Substitutions in a nanobody against ribosomal protein eL31

The target is large ribosomal subunit protein eL31 from the TACK group: MSESKLDEIIFTVPLWKAYRTGRYRRAKKAILVLKEEILKRLKEDEGRIVIDQKLNQRIWARGIRKPPRKLLVKLRKQEDGKILVTLP

The starting nanobody, numbered sequentially rather than by an antibody scheme, is: QVQLQESGGGLVMTGGSLRLSCAVSGRTSSLDFVAWFRQAPGKEREFVSGMNWKSGDLYSADSVKDRFTISRDKTKNTVYLQMNSLKPEDTAVYYCAAALKVKLFARLRPESYDYWGQGTQVTVSS

Folding the sequences together gives this model.
């Protein structure tokens, strides 16, 4: 019998640092900022974060120049040890 | 060196409330995470609620997150666990624990914690 109860963490990630770069690079920078902020809170190694495709699409939704300035996310640890980051 | 002392346990009726206190002393600036665990008879210690010591971010087990609230009084270096809507299943010895460093998903494991209090009994009667 396995412990099937999933540990989930929900919090808001500030992405405003993406706006410190040139405007045509903001959405790409926002992805990097997202990963960086998540790693700081989890204290995990950087290779363990997997960003869900719908979340990635949300960051790009208003084009490369207007990523969200913050984003509410849900984190779940997967069976292989990686951390999946999704929208709530 | 960090010392933890729990208080506030006791007997309470189902549906009642208690507030546990954990006095934290010593080299408290070195702490990363402080949490409450509980251990019912015949069971292993389980995570109840915790907080990141520097950021103040709070985390609770799903079974209690709607009923229990962890908080901190920085001036007293005291961590509280407010327990509402208590059920007989909450009967356990409650422990305060502190870690110098813990990965967030490892917060559920007692082995991640470096310092432990002696525990305080909470008994919830029908």
């Amino acid at each position: 019998m396995s412990e099937s109860k999933l540990d989930e963490i929900i919090f808001t990630v500030p992405l405003w640092k993406a706006y410190r770069t040139g405007r045509y690079r903001r959405a790409k920078k926002a992805i990097l900022v997202l990963k960086e902020e998540i790693l700081k809170r989890l204290k995990e190694d950087e290779g363990r974060i997997v960003i869900d495709q719908k979340l990635n699409q949300r960051i790009w939704a208003r084009g490369i120049r207007k990523p969200p300035r913050k984003l509410l996310v849900k984190l779940r640890k997967q069976e292989d040890g990686k951390i999946l980051v999704t929208l709530p | 060196q960090v010392q933890l002392q729990e208080s506030g346990g006791g007997l309470v009726m189902t549906g009642g409330s208690l507030r546990l206190s954990c006095a934290v002393s010593g080299r408290t600036s070195s702490l990363d995470f402080v949490a409450w665990f509980r251990q019912a008879p015949g069971k292993e210690r389980e995570f109840v609620s915790g907080m990141n010591w520097k950021s103040g971010d709070l985390y609770s087990a799903d079974s209690v997150k709607d009923r229990f609230t962890i908080s901190r009084d920085k001036t007293k270096n005291t961590v509280y666990l407010q327990m509402n809507s208590l059920k007989p299943e909450d009967t356990a010895v409650y422990y305060c624990a502190a870690a110098l460093k813990v990965k967030l998903f490892a917060r559920l494991r007692p082995e991640s914690y470096d310092y432990w209090g002696q525990g305080t009994q909470v008994t919830v009667s029908s």

All structures and binding effects here come from computation, not from measurement.

1. Might the nanobody be expected to bind more poorly with V102A, which trims a CDR3 valine that only grazes target K43? No; it should bind better, and this variant becomes the incumbent, the design to beat. The alanine still just brushes K43, while the binder's F105 loses touch with target R76. These contacts do not explain the gain.

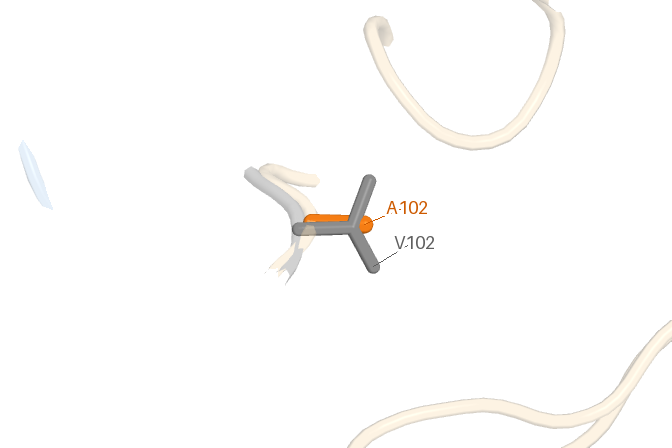
V102A, with the old binder laid onto the new pose, shows the old side chain in gray and the new in orange; target residues, blue in the close-ups, are too distant to appear here. Dashes in these pictures mark polar contacts in a single prediction; the discussion ignores those that don't recur across predictions.

2. L104 in CDR3 rests against target I9 and L42. Should L104T go into affinity maturation? No; it is predicted to undermine binding, and the variant has no reliable pose. Threonine is shorter and more polar than leucine, so it probably covers these hydrophobic side chains poorly.

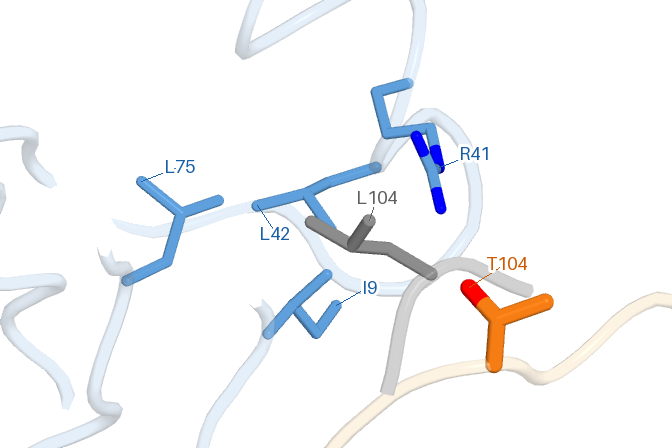
L104T is shown with target I9, R41, L42 and L75.

3. L58 in CDR2 shares a backbone hydrogen bond with target T12, and L108 in CDR3 lies against target D7 and I9. Do L58S and L108K compromise binding? Yes, severely, according to the prediction, which finds no convincing pose. Lysine might seem to suit D7, but it puts a charge beside the hydrophobic I9. Either substitution could be responsible.

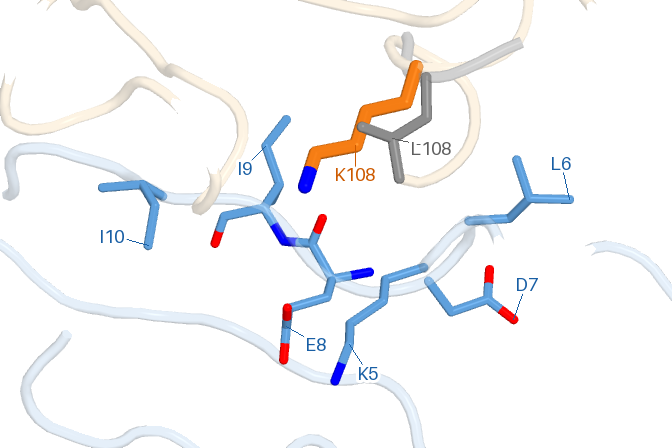
L108K is shown near target D7, E8 and I9, with the variant laid onto the earlier design's pose.

4. Does binding survive D32E, K103E and F105Y intact? D32 in CDR1 forms a salt bridge with target K43, K103 in CDR3 forms one with target E44, and F105 touches target D7, L75, K77 and I83. No, predicted binding weakens. E32 keeps its bridge, and Y105 trades L75 for L42 while hydrogen bonding to the backbone of target R76 and K77. However, E103 puts a negative charge beside E44, and CDR2 loses contacts with target F11 and T12. The charge reversal is a plausible cause, though it is not isolated.

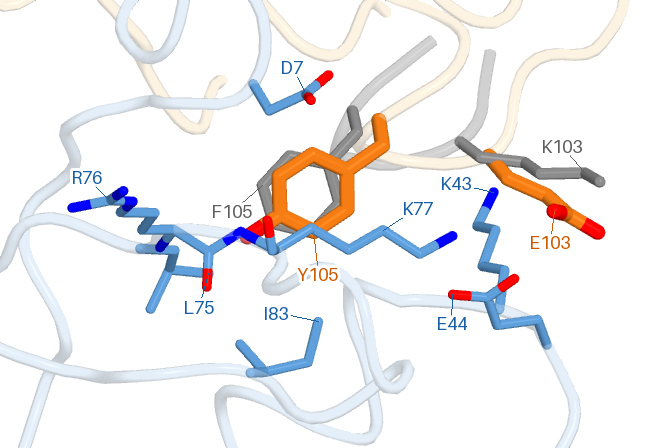
F105Y and K103E are shown with target residues including E44, L75, R76, K77 and I83.

5. Suppose L58N, L104D and L108I replace the leucines that meet target T12, I9 and L42, and D7 and I9, respectively. Is binding predicted to drop? Yes, sharply, with no dependable pose. Since threonine alone was unfavorable at 104, a charged aspartate on that hydrophobic patch is a likely contributor.

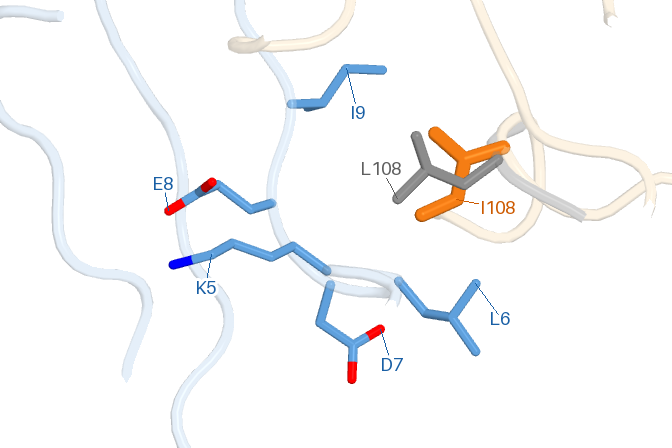
L108I is shown near target L6, D7 and I9, with the variant laid onto the earlier design's pose.

6. L58I, K103L and L108F alter the residues that bond to target T12, pair with target E44 and lean on target D7 and I9. Is the result a stronger binder, a weaker one or no different? A much weaker one is predicted, and its placement is uncertain. All three new side chains are hydrophobic, so that property alone is evidently not enough. Altered shape or the missing salt bridge may matter.

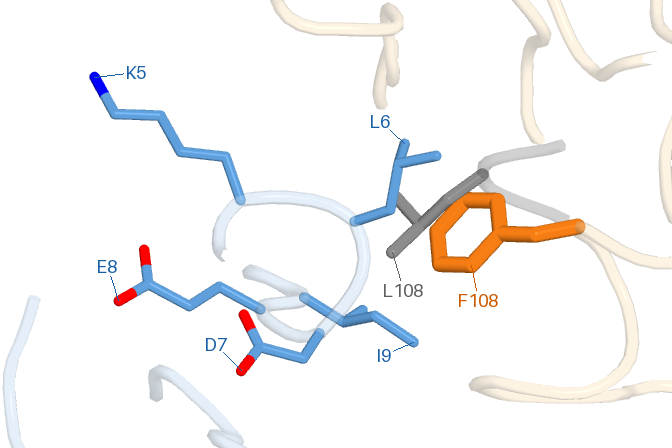
L108F is shown with target K5, L6, D7, E8 and I9.

7. Y59 in CDR2 covers target I9 and F11, while F105 meets target D7, L75, K77 and I83. Might Y59M with F105L be expected to bind more poorly? No; binding should be similar, and the incumbent stays. The pose shifts, with M59 still on I9 and F11 but L105 moving to target S2 and L6. The binder gains contacts at target I10 and T12 and loses others at I9, F11 and E44, which may roughly cancel.

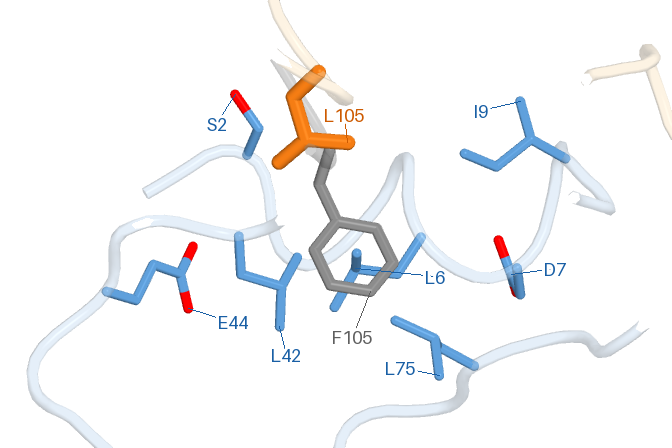
F105L is shown with target residues including S2, L6, D7 and L75.

8. Should K103G and F105L be taken forward, given that K103 pairs with target E44 and F105 sits against target D7, L75, K77 and I83? Yes; together they are predicted to boost binding, and the variant becomes the incumbent. G103 lies lightly along target R41 to K43 and D45. L105 contacts target L42, D45, K77 and I83, with a backbone hydrogen bond to D45. The binder's K101 takes over the E44 bridge and Y59 hydrogen bonds to R41, although L58's bond to target T12 and R109's bridge to D7 disappear. Glycine may let CDR3 settle differently, but the credit belongs to the pair.

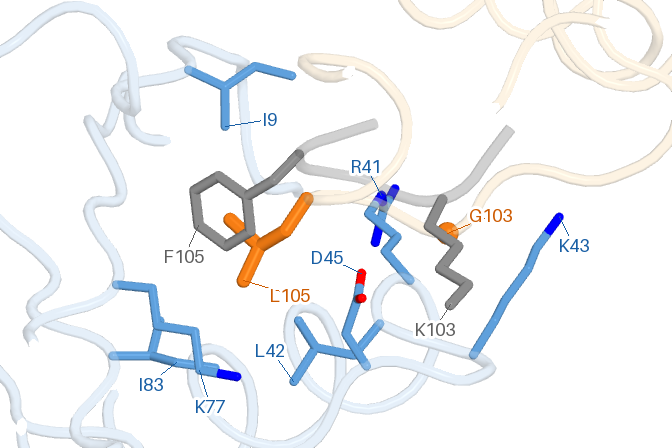
F105L and K103G are shown with target residues including L42, K43, D45, K77 and I83.

9. K101 in CDR3 now supplies the salt bridge to target E44. Does K101R compromise binding? No, predicted binding is about the same, and the incumbent keeps its lysine. Arginine preserves the bridge, though it also comes near the positively charged target K43. Either basic side chain seems to serve.

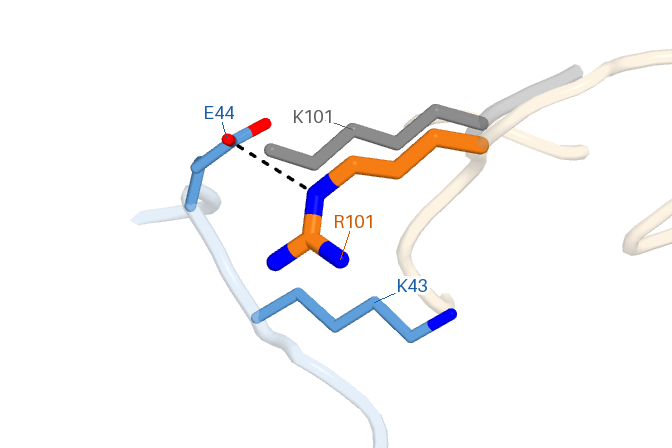
K101R is shown with target K43 and E44.

10. Does binding survive Y59R, G103D and L105A intact? Y59 touches target I9, F11 and R41, G103 skims the stretch around target K43, and L105 nestles among target L42, D45, K77 and I83. No, it is predicted to weaken greatly, and no credible pose emerges. Each change has a possible cost: arginine near R41, aspartate near D45, and an alanine too small to fill leucine's place.

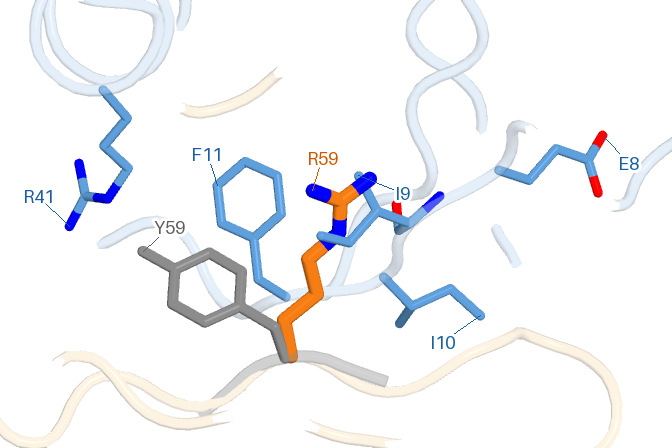
Y59R is shown near target I9, F11 and R41, with the variant laid onto the earlier design's pose.

11. Assume Y59L alone replaces the tyrosine that lies on target I9 and F11 and hydrogen bonds to target R41. Is binding predicted to drop? Yes, steeply, and the pose becomes unreliable. Leucine lacks both the flat ring and the hydroxyl. Methionine was tolerated in round 7, perhaps because it is longer and more flexible, but that came with a second substitution and a shifted pose.

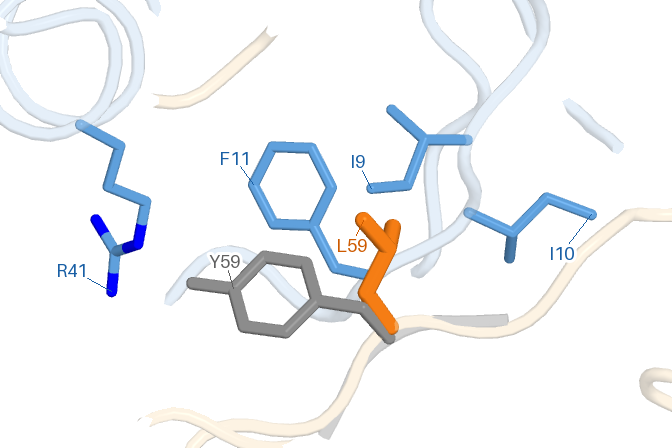
Y59L is shown near target I9, I10, F11 and R41, with the variant laid onto the earlier design's pose.

12. L58 now only brushes target I10 and F11, and G103 grazes target R41 to K43 and D45. Do L58I and G103F make a stronger binder, a weaker one or no difference? The prediction is a far weaker binder, without a trustworthy pose. A bulky ring may not fit where glycine runs close to the target, although isoleucine at 58 could also contribute.

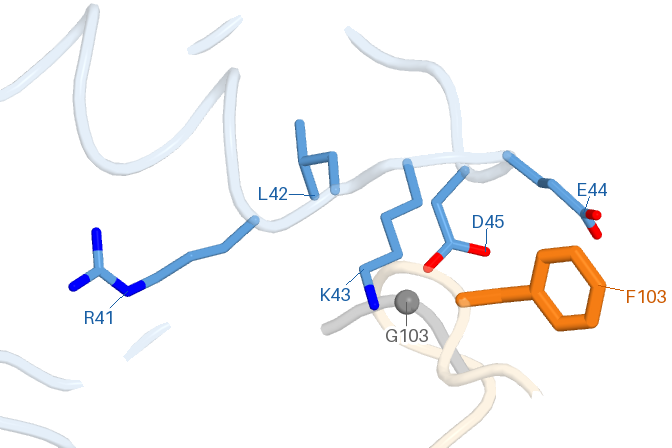
G103F is shown beside target R41 through D45, with the variant laid onto the earlier design's pose.

13. Might D32S, L58V and L104F be expected to bind more poorly? D32 pairs with target K43, and L58 has only glancing contacts. L104 sits among target I9, F11, R41, L42 and L75, bonding backbone to backbone with R41. Yes, much poorer binding is expected, with no clear pose. Phenylalanine may overfill a site that suits leucine, but the other two changes cannot be excluded.

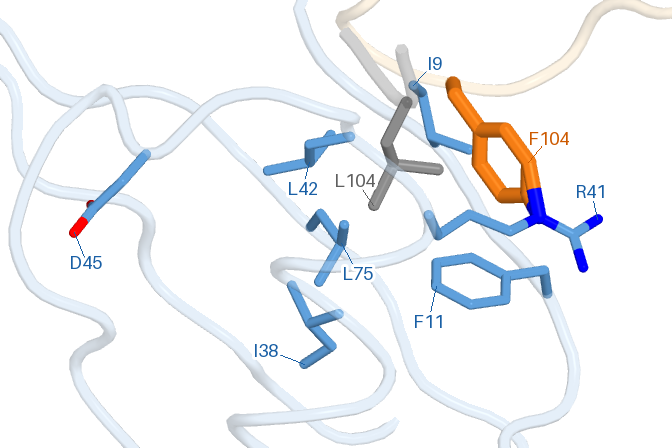
L104F is shown with target residues including I9, F11, R41, L42 and L75.

14. Should Y59F be adopted, removing the hydroxyl from a ring that covers target I9 and F11 and hydrogen bonds to target R41? No; it is predicted to undermine binding. F59 keeps both hydrophobic contacts but cannot make the hydrogen bond. The loss is milder than with leucine, suggesting that ring and hydroxyl both contribute in this design.

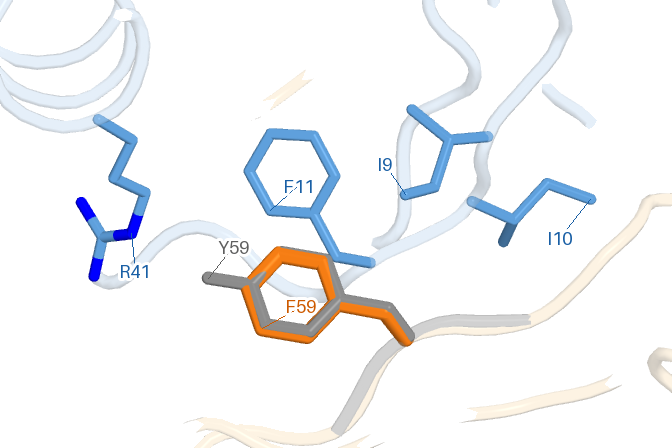
Y59F is shown with target I9, I10, F11 and R41.

15. D32 bridges to target K43, Y59 meets target I9, F11 and R41, and R109 in CDR3 bridges to target D45. Do D32R, Y59P and R109V compromise binding? Yes, heavily in the prediction, which leaves the pose unresolved. The changes remove two salt bridges, put a positive charge near K43 and swap the ring for a backbone-restricting proline. Any of these could be costly.

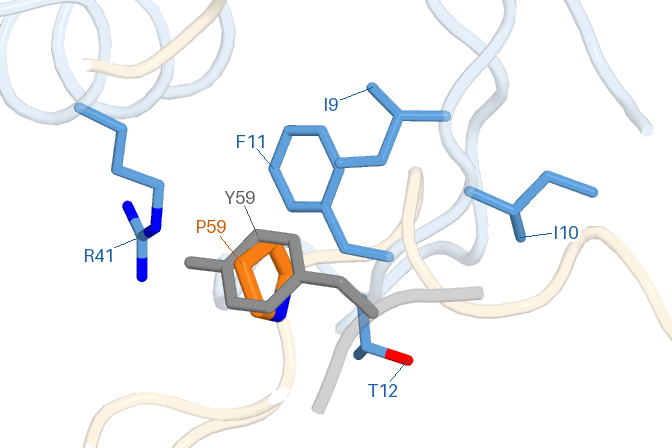
Y59P is shown near target I9, F11 and R41, with the variant laid onto the earlier design's pose.

16. The backbone of A106 in CDR3 hydrogen bonds to target D45. Does binding survive A106G intact? No, it is predicted to weaken. Glycine keeps the bond, so the contacts offer no explanation. The alanine may help by limiting the loop's flexibility.

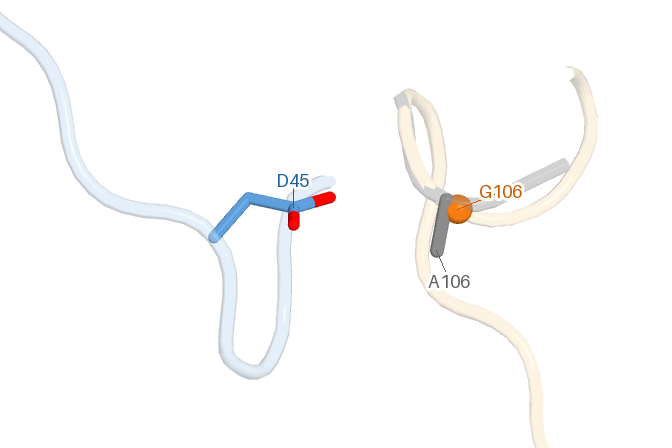
A106G is shown with target D45.

17. Assume F33I, L105F and R107M are introduced. F33 in CDR1 has no lasting target contact, L105 touches target L42, D45, K77 and I83, and R107 in CDR3 sits near the like charge of target K43. Is binding predicted to drop? No, it is predicted to rise, making this the incumbent. I33 also makes no consistent contact, the restored F105 adds target D7 and L75, and M107 rests on target I9. The binder's A102 gains a backbone bond to K43 and D57 reaches target F11, while Y59's bond to target R41 and contacts from L104 to I9 and L108 to target E8 are lost. Fuller packing and less repulsion may both help, but no substitution is isolated.

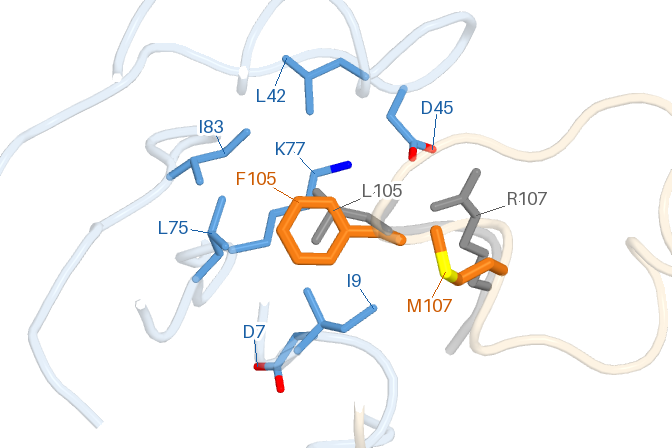
L105F and R107M are shown with target residues including D7, I9, L42, L75 and I83.

18. D57 in CDR2 touches target F11 and bridges to target R41, while F105 fills the site around target L42, L75 and I83 and bonds to D45 through its backbone. Do D57G and F105P give a stronger binder, a weaker one or no change? A much weaker binder is predicted, with no reliable placement. Glycine gives up the salt bridge, and proline lacks both the aromatic ring and a backbone NH, so either could account for it.

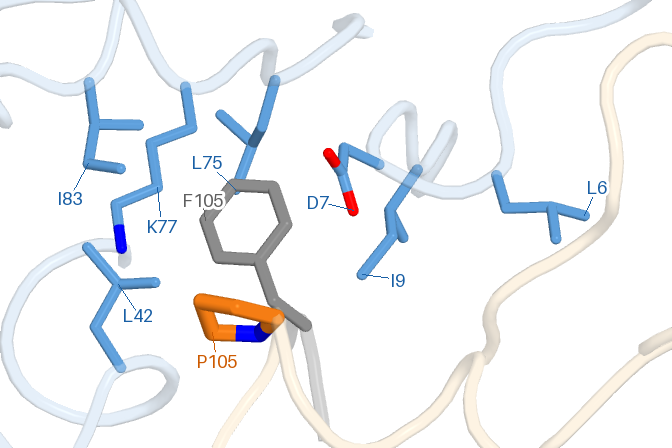
F105P is shown with target residues including D7, L42, L75, K77 and I83.

19. D32 and D57 pair with target K43 and R41, respectively, and G103 grazes the stretch from R41 to D45. Might D32N, D57E and G103S be expected to bind more poorly? No; binding should be similar, and the incumbent stays. E57 keeps the R41 bridge, S103 touches K43 and hydrogen bonds to D45, and L104 regains target I9. These gains may offset the loss of the bridges from position 32 to K43 and K101 to target E44, along with A102's bond to K43.

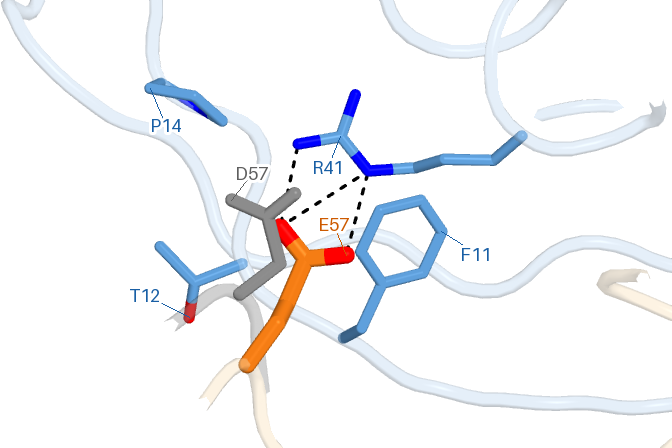
D57E is shown with target F11, T12, P14 and R41.

The best design overall comes from round 17 and is predicted to bind far better than the starting nanobody, with a confidently modelled interface. It carries F33I, V102A, K103G and R107M, with position 105 back at phenylalanine.

Its sequence is: QVQLQESGGGLVMTGGSLRLSCAVSGRTSSLDIVAWFRQAPGKEREFVSGMNWKSGDLYSADSVKDRFTISRDKTKNTVYLQMNSLKPEDTAVYYCAAALKAGLFAMLRPESYDYWGQGTQVTVSS

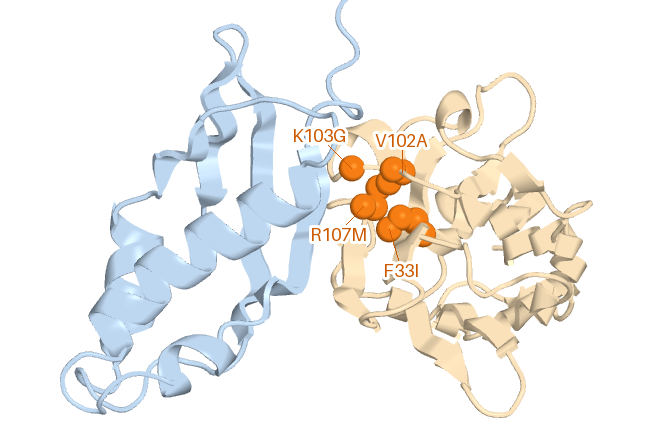
The final complex has the target in pale blue, the binder in pale orange and the side chains that differ from the start as orange spheres.

What does this target want from a binder? The predictions favor well-fitted hydrophobic side chains on its strands and the neighboring helix. The binder's L104 lies against target F11, R41 and L42, and F105 against target L42, L75, K77 and I83, where leucine can also serve. Y59 covers target I9 and F11, with M107, L108 and framework F47 also meeting I9. Tyrosine is favored over phenylalanine or leucine at 59, although its hydrogen bond to R41 is absent from the final model.

Around this core, the predictions favor complementary charges: an acid at binder position 57 for target R41, and lysine or arginine at 101 for target E44. D32 and framework D62 pair with target K43 and K74, though the D32 bridge can be given up alongside other changes. Small residues suit the CDR3 backbone as it bonds to target R41, K43 and D45: alanine at 102 and 106, and glycine or perhaps serine at 103. The backbones of L58 and S60 also bond to the target strand at T12 and I10.

The clearest things to avoid, on these predictions, are threonine at 104, leucine or phenylalanine at 59, and glycine at 106. Like charges facing each other, prolines at contact positions, a bulky hydrophobic residue at 103, alanine at 105 and replacements for L58 or L108 also look unfavorable, but they appear only in combination, so their individual costs are uncertain.